A nanobody against a Vibrio ABC-type transport auxiliary lipoprotein

The surface our binder covers has two parts side by side: an exposed strand, offering backbone hydrogen bonds, and a helix whose face mixes acidic and hydrophobic side chains. It belongs to an ABC-type transport auxiliary lipoprotein component domain-containing protein from Vibrio. Every structure here is a model, and every statement about binding is a prediction drawn from a modeled interface, not a measurement.

Here is the target: MRKLFISLVMSVGLLGCATPTDGTNSYLLPESTMNKPIFKVKTRVELPDYLDTIGIAYRKSENELVSARKHVWAENLEGLLEERINSSNAKESADKELTITFEQFNGSYTGNAEVKGTWVLMGKGDTEISRSTFDIKVPLKADGYEALVQALGEGLDEALLYIQTEVR

And here is the starting nanobody: QVQLVETGGGLVQAGGSLRLSCATSGFIISLYTPGWYRQAPGKERELVASIRLTGSTDYADSVKGRFTISRDNAKNTISLEMNSLKPDDTAVYYCNIRAVRSGQPDNWGQGTQVTVSS

Folding the sequences together gives this model.
């Protein structure tokens, strides 16, 4: 009992020593405000090198990007995006494939989330059917990374609705 | 070329209401993010309200709870319902649309005058 009490106190103390200064916050993408499948084709996501990391990206100035050390995606960002984008309706027999290549998926010193990229629809034999771009800025509604993650989710949903209109 | 035509401006007494409408042509409105801006004499143009493809809205703090933006994609129209108008709301109101696609120019209407008398 006395040794268990000392161990319990040490365990509580160690749990209490998980200080805010050492904590890492992990983030999921917010649930979509849309309630239906987005695409009926297999969709792939491509990310630039600076987004091929778990740290949430932030643009500090016109030309400087950083990756947060203590605010990270819960998984690899490509996987989070692909899971969000690919519906249960990806058809086995589909002869089309959509590739979405992100250029930006970051916070910004301008107070916005930035969601920018290119989409390409490919058909049989690697034939390009169509392509276009998206460039979306969503103002943050508050300070901090939770507000950034919400704004990034909003920008992602807006991009997907736009692409859905174009792709048909 | 795309065209935007604002209607519904005019003179109204404080506490009154107006409904602005923006008819759009030459494009598919569901590919754009519309907004309403205003500019008083000697002041910078400011965002009043915007509505995204997702349906999410943003309002200037000075108009929250009094103004409502809406869009009708089938009719290619964007509306601003303005209630509890104040003299400080006096300005030229502009309809704007911004393409989601990169590298497209912003599109502006000619503006409609709103004057709120005390």
């Amino acid at each position: 009992m006395r040794k268990l009490f000392i161990s319990l106190v040490m365990s509580v103390g160690l749990l209490g020593c998980a200080t805010p200064t050492d904590g890492t916050n992990s983030y999921l993408l917010p649930e979509s405000t849309m309630n239906k499948p987005i695409f009926k084709v297999k969709t792939r996501v491509e990310l630039p090198d600076y987004l091929d990391t778990i740290g949430i990206a932030y643009r500090k100035s016109e030309n400087e990007l950083v990756s947060a050390r203590k605010h990270v995606w819960a998984e690899n960002l490509e996987g989070l995006l692909e899971e969000r984008i690919n519906s249960s309706n990806a058809k086995e027999s589909a002869d089309k494939e959509l590739t979405i290549t992100f250029e930006q998926f970051n916070g910004s010193y301008t107070g916005n989330a930035e969601v920018k990229g290119t989409w390409v629809l490919m058909g049989k034999g690697d034939t390009e059917i169509s392509r276009s771009t998206f460039d979306i800025k969503v103002p943050l509604k508050a300070d901090g990374y939770e507000a950034l993650v919400q704004a990034l989710g909003e920008g992602l949903d807006e991009a997907l609705l736009y692409i859905q209109t174009e792709v048909r | 070329q795309v065209q935007l035509v604002e209607t519904g401006g005019g003179l109204v007494q404080a506490g009154g209401s107006l409904r602005l409408s923006c008819a759009t042509s030459g494009f598919i409105i569901s590919l754009y993010t519309p907004g309403w801006y205003r500019q008083a004499p000697g002041k910078e143009r400011e965002l009043v309200a915007s509505i995204r493809l997702t349906g999410s809205t943003d309002y200037a703090d000075s108009v929250k709870g009094r103004f409502t933006i809406s869009r009708d994609n089938a009719k290619n129209t964007i509306s601003l319902e303005m209630n509890s108008l104040k003299p400080d709301d006096t300005a030229v109101y502009y309809c704007n649309i911004r393409a989601v696609r990169s590298g497209q120019p912003d599109n502006w209407g000619q503006g409609t005058q709103v004057t709120v008398s005390s």

Numbering runs sequentially along each chain, without an antibody scheme. At the start, the binder's CDR1 and CDR2 loops lie against the helix, its Arg52 reaches across to the strand, and CDR3 touches both. Each step mutates the best design so far, the incumbent, and is compared with it.

Step 1 combines p.Thr33Asn, p.Val100Phe and p.Ser102Asn. The binder's Thr33 hydrogen-bonds to target Glu158. Its Val100 lies against target Phe134, Ile136 and Tyr162 and pairs backbones with Asp135, while its Ser102 makes a backbone hydrogen bond to target Thr133 and touches Asp135. Predicted affinity falls sharply. The variant has no reliable placement, so we cannot assign blame, although phenylalanine may be too bulky for valine's site.

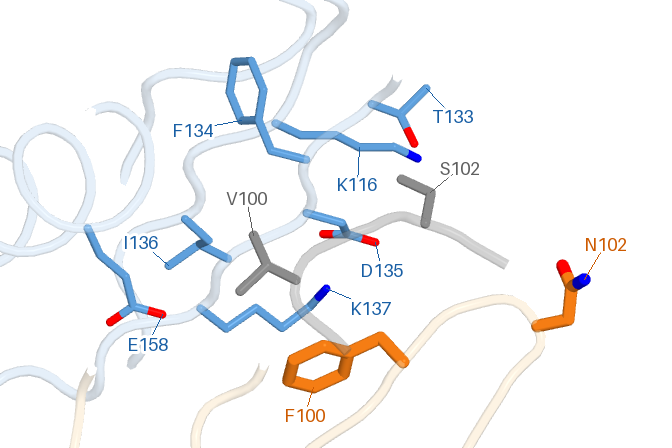
Mutations p.Val100Phe and p.Ser102Asn are laid onto the earlier pose, with old side chains gray, new ones orange and target residues, including Phe134, Asp135 and Ile136, blue. Throughout, dashed lines are the polar contacts of just the one model drawn; the discussion ignores those that don't recur across predictions.

Step 2 is p.Thr33Ile, which removes the CDR1 hydroxyl that bonds to target Glu158. The mutation is predicted to strengthen binding, and it enters the incumbent. Isoleucine rests against Glu158, which gains a hydrogen bond from the backbone of binder Leu53. The glutamate thus seems to keep a polar partner while gaining nonpolar cover.

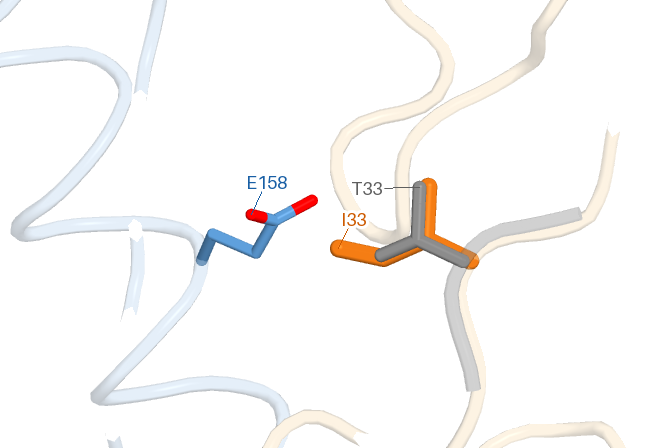
Here is p.Thr33Ile beside target Glu158.

Step 3 tries p.Pro34Ala, at a CDR1 position with no steady target contact. It is predicted to be neutral, so proline stays. Alanine makes no lasting contact either. Elsewhere, binder Asp58 gains a salt bridge to target Lys141 and binder Leu31 leaves target Tyr162 and Glu166, changes that may cancel.

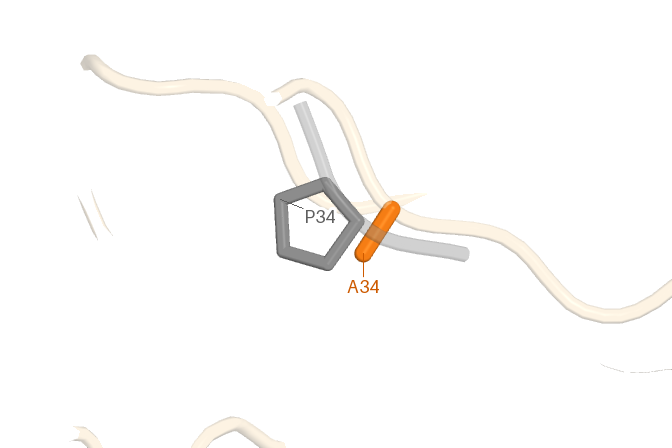
This view shows p.Pro34Ala, with no target residue close enough to draw.

Step 4 brings together p.Ser30Ala, p.Leu53Ile and p.Arg98Lys. In the binder, Ser30 grazes target Thr165, Arg98 has no steady partner, and Leu53 sits against target Glu158, Leu161 and Tyr162. The combination is computed to be unfavorable and is dropped. Ile53 lacks both the Tyr162 contact and the backbone bond to Glu158, binder Leu31 and Thr54 lose some helix contacts, and Ala30 and Lys98 hold nothing. A looser fit along the helix is a plausible cause.

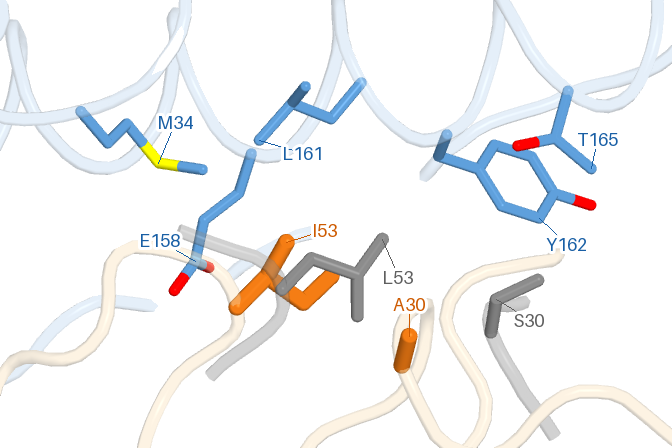
Mutations p.Leu53Ile and p.Ser30Ala appear with target Glu158, Leu161, Tyr162 and Thr165.

Step 5 isolates p.Leu53Ile, changing only the CDR2 leucine that spans target Glu158, Leu161 and Tyr162. This variant is expected to be a weaker binder, and the incumbent stands. Isoleucine keeps the backbone bond but misses Tyr162, while binder Asp58 picks up target Lys141. Branching closer to the backbone apparently costs useful reach, at least among these neighbors.

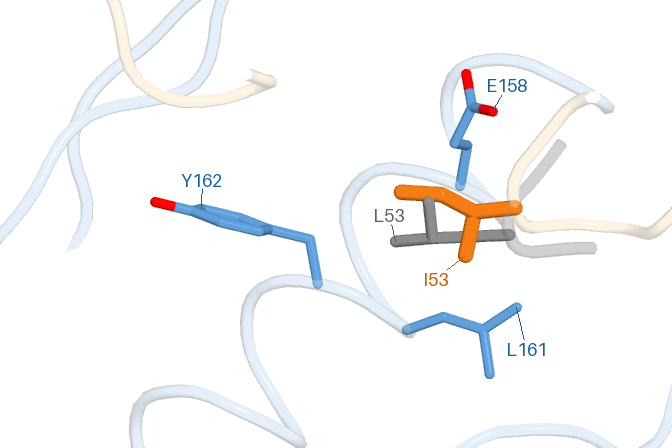
Target Glu158, Leu161 and Tyr162 are drawn around p.Leu53Ile.

Step 6, p.Ile33Asn, replaces the isoleucine lying against target Glu158. Predicted affinity falls, so isoleucine stays. Asparagine hydrogen-bonds to Glu158, as threonine does in the starting design, and the bond from binder Leu53's backbone disappears. Taken together, the three residues suggest that a polar side chain here competes with that backbone for the glutamate.

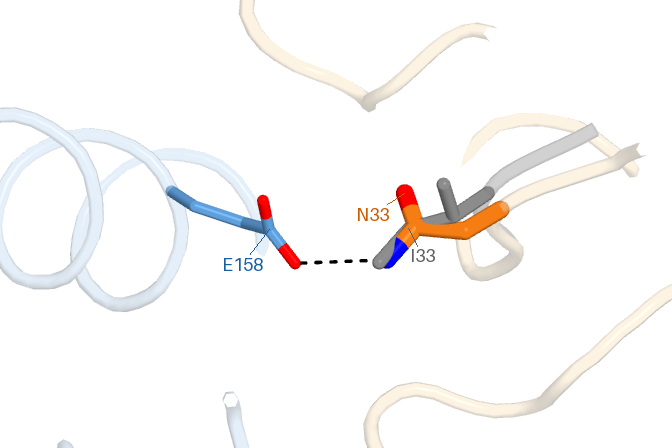
We see p.Ile33Asn next to target Glu158.

Step 7 is p.Asp58Asn, at a CDR2 aspartate with no steady contact in the incumbent. The mutation is predicted to be deleterious and is discarded. Asparagine only brushes target Lys141. Since the aspartate forms a salt bridge with that lysine in some other variants, its charge probably offers an attraction that the neutral amide cannot.

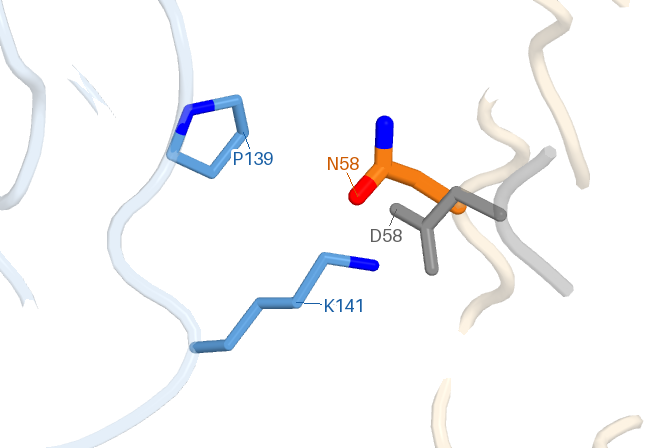
Mutation p.Asp58Asn is shown with target Pro139 and Lys141.

Step 8 joins p.Ser30Ala, p.Leu53Ile and p.Asp58Asn. The serine skims target Thr165, the leucine holds target Glu158, Leu161 and Tyr162, and the aspartate has no fixed partner. The set is predicted to weaken binding greatly and is left behind. No trustworthy pose emerges. Two of these mutations are unfavorable singly and their costs may add, while the part played by Ala30 is unknown.

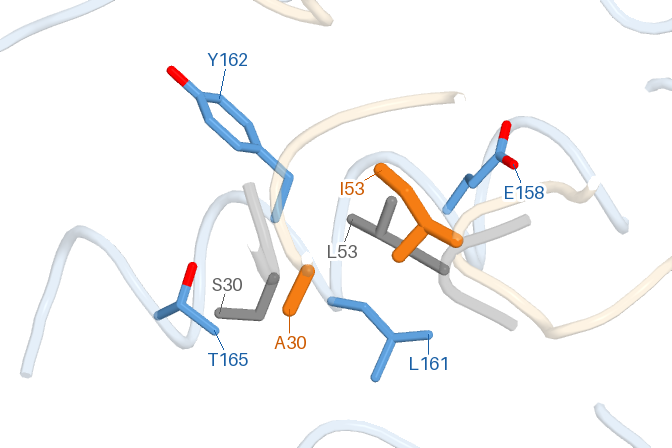
Here p.Leu53Ile and p.Ser30Ala are drawn with target Glu158, Leu161, Tyr162 and Thr165.

Step 9 makes p.Ala99Ser in CDR3, where alanine has no lasting contact with the target. The change is computed to be favorable, and Ser99 joins Ile33 in the incumbent. Serine has no steady contact either. Binder Arg101 gains a hydrogen bond to target Tyr162, but binder Leu31 loses target Tyr162 and Glu166, and binder Val100 loses target Phe134. The effect may come through loop shape; the contacts alone do not explain it.

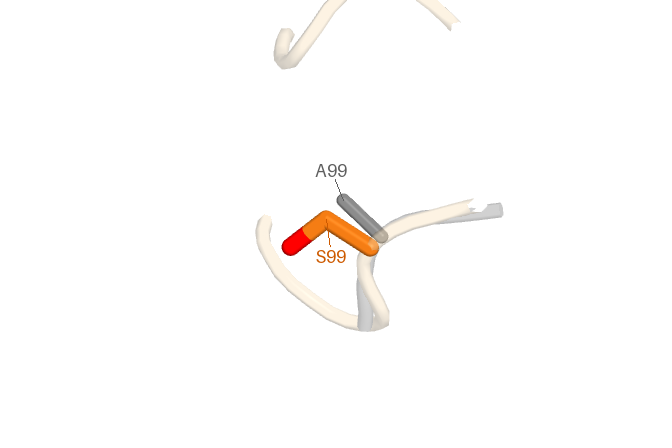
This is p.Ala99Ser, with no target residue near enough to draw.

Step 10 combines p.Leu53Ile, p.Arg101Pro and p.Ser102Thr. The leucine touches target Glu158 and Tyr162, the arginine bonds to Tyr162 and pairs with target Glu166, and the serine has a backbone bond to target Thr133. Predicted affinity falls steeply, and none is kept. Binder Pro101 touches Tyr162 and makes a backbone bond to Thr133, but Ile53 and Thr102 scarcely reach the target, and Ile33 and Thr54 lose helix contacts. The binder seems to ease off the helix, though we cannot single out one mutation.

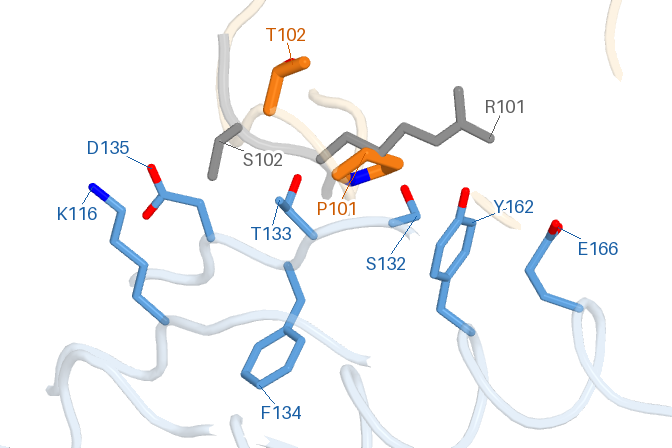
Mutations p.Arg101Pro and p.Ser102Thr appear among target residues including Thr133, Asp135, Tyr162 and Glu166.

Step 11 tries p.Leu53Tyr, p.Ser56Asn and p.Ser102Arg. Binder Leu53 lies on target Glu158 and Tyr162, binder Ser56 lightly meets target Lys141 and Glu154, and binder Ser102 bonds to target Thr133. The result is expected to be a much weaker binder, so the incumbent remains. The variant cannot be placed with confidence. All three side chains grow, which makes crowding a reasonable guess.

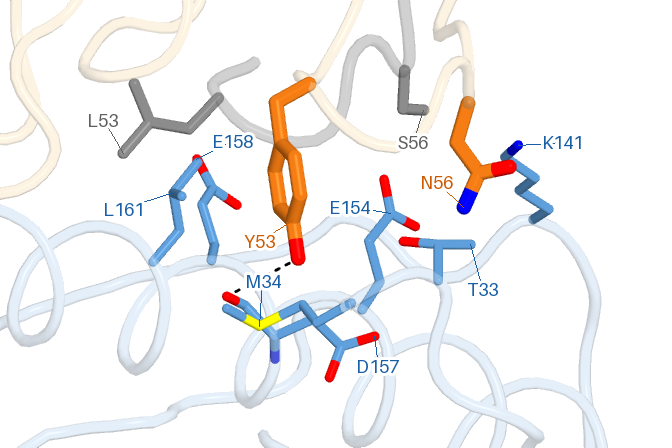
We see p.Leu53Tyr and p.Ser56Asn with target residues including Lys141, Glu154, Glu158 and Leu161.

Step 12 returns to p.Pro34Ala, now with Ser99 present and the proline still without a steady contact. Predicted affinity is about unchanged, and proline is retained. Alanine again has no partner. Binder Val100 gains contact with target Glu158, while binder Arg101 loses its polar links to target Tyr162 and Glu166, which suggests those links are not decisive.

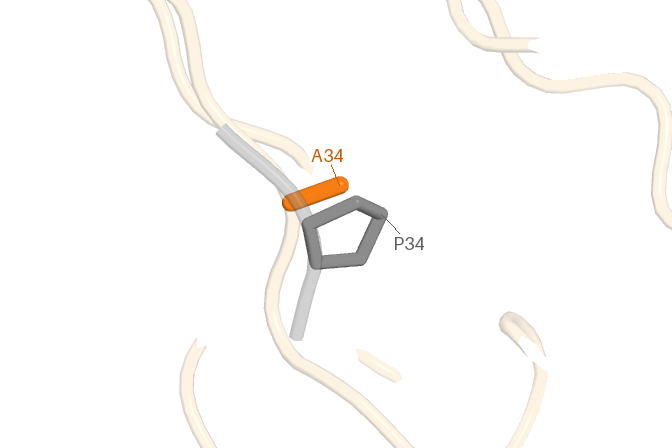
Mutation p.Pro34Ala is shown without target residues, none being close enough.

Step 13 is p.Val100Asn. This CDR3 valine nestles against target Ile136 and Tyr162 while pairing backbones with Asp135. The mutation is predicted to be strongly deleterious and is rejected. There is no dependable pose to inspect. Asparagine is close to valine in size, so the likely trouble is a polar amide in a hydrophobic spot between strand and helix.

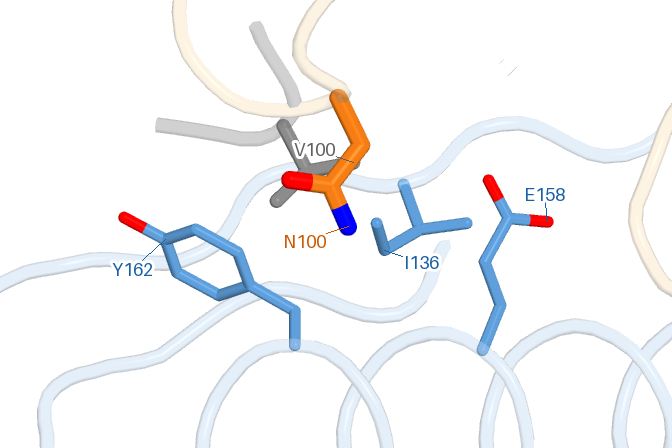
Target Ile136, Glu158 and Tyr162 are drawn around p.Val100Asn.

Step 14, p.Leu31Val, shortens a CDR1 side chain that rests on target Thr165. It is computed to make little difference, and the incumbent holds. Valine touches target Tyr162 as well as Thr165. Binder Ser102 gains a hydrogen bond to target Thr133 and binder Thr54 loses packing against target Glu154, so this may be an even trade.

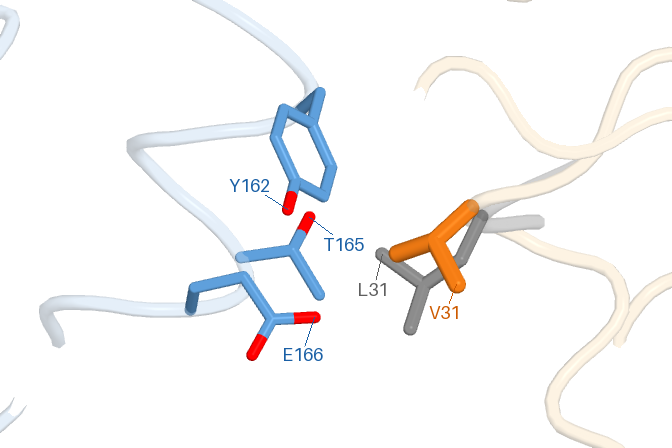
Here is p.Leu31Val with target Tyr162, Thr165 and Glu166.

Step 15 combines p.Leu31Val, p.Pro34Ala and p.Leu53Ile. In the binder, Leu31 meets target Thr165, Pro34 has no steady partner, and Leu53 meets target Glu158 and Tyr162. Predicted affinity rises, and all three enter the incumbent. Val31 covers Tyr162 and Thr165, Ile53 lies on target Glu158 and Leu161 with its backbone bond intact, and Ala34 still has no partner. Binder Ile33 and Thr54 lose some packing, and Arg101 its bond to Tyr162.

Notice that none of these mutations helps alone, and p.Leu53Ile is unfavorable in an earlier incumbent. Perhaps Val31 and Ile53 share out the helix face in a way that works only in this setting, but the credit belongs to the group.

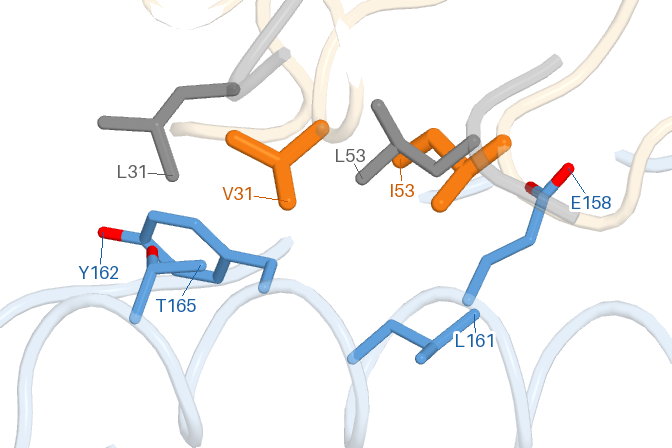
Mutations p.Leu53Ile and p.Leu31Val appear with target Glu158, Leu161, Tyr162 and Thr165.

Step 16 makes p.Arg98Lys, at a CDR3 arginine with no steady hold on the target. It is predicted to be neutral, and arginine stays. Lysine likewise finds no partner, and keeping the positive charge presumably leaves little changed.

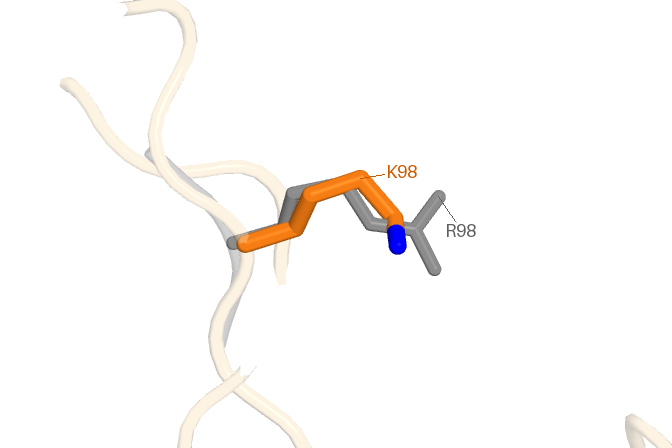
This view shows p.Arg98Lys, with no target residue within drawing range.

The best design overall is therefore the one from step 15, carrying p.Leu31Val, p.Thr33Ile, p.Pro34Ala, p.Leu53Ile and p.Ala99Ser. It is expected to be a far stronger binder than the start, and its interface is modeled with confidence.

Its sequence is: QVQLVETGGGLVQAGGSLRLSCATSGFIISVYIAGWYRQAPGKERELVASIRITGSTDYADSVKGRFTISRDNAKNTISLEMNSLKPDDTAVYYCNIRSVRSGQPDNWGQGTQVTVSS

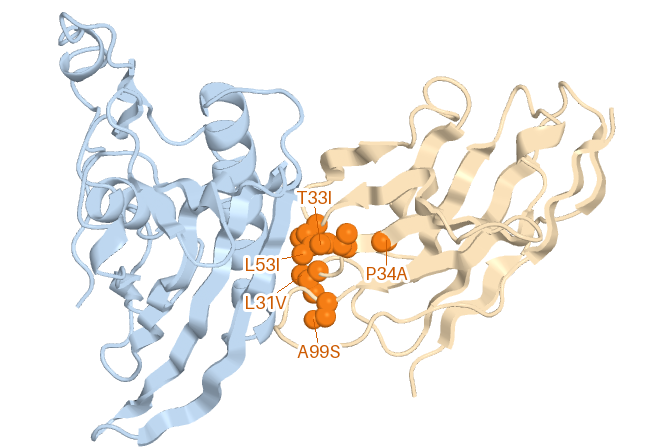
The whole final complex has the target pale blue, the binder pale orange and the side chains that differ from the start as orange spheres.

So what does this target want? Along the strand, the predictions favor a CDR3 with backbone hydrogen bonds from Val100 and Ser102 to target Asp135 and Thr133, and a compact hydrophobic side chain at binder position 100. Binder Arg101 links target Ser132 and Tyr162. On the helix, the modeled partners of target Glu154 and Glu158 are the binder's positive Arg52, its Thr54 and Ser56 hydroxyls, and the backbone at position 53, although Arg52 and Thr54 are never varied.

The predictions also favor aliphatic side chains at binder positions 31, 33 and 53, a negative charge at 58 and serine at 99. They disfavor asparagine at 33, 58 or 100, and the combinations that put proline at 101 or large residues at 53, 100 and 102. Isoleucine at 53 is favored only in the company of Val31, Ala34 and Ser99, so the residues facing this helix are best judged together with their neighbors.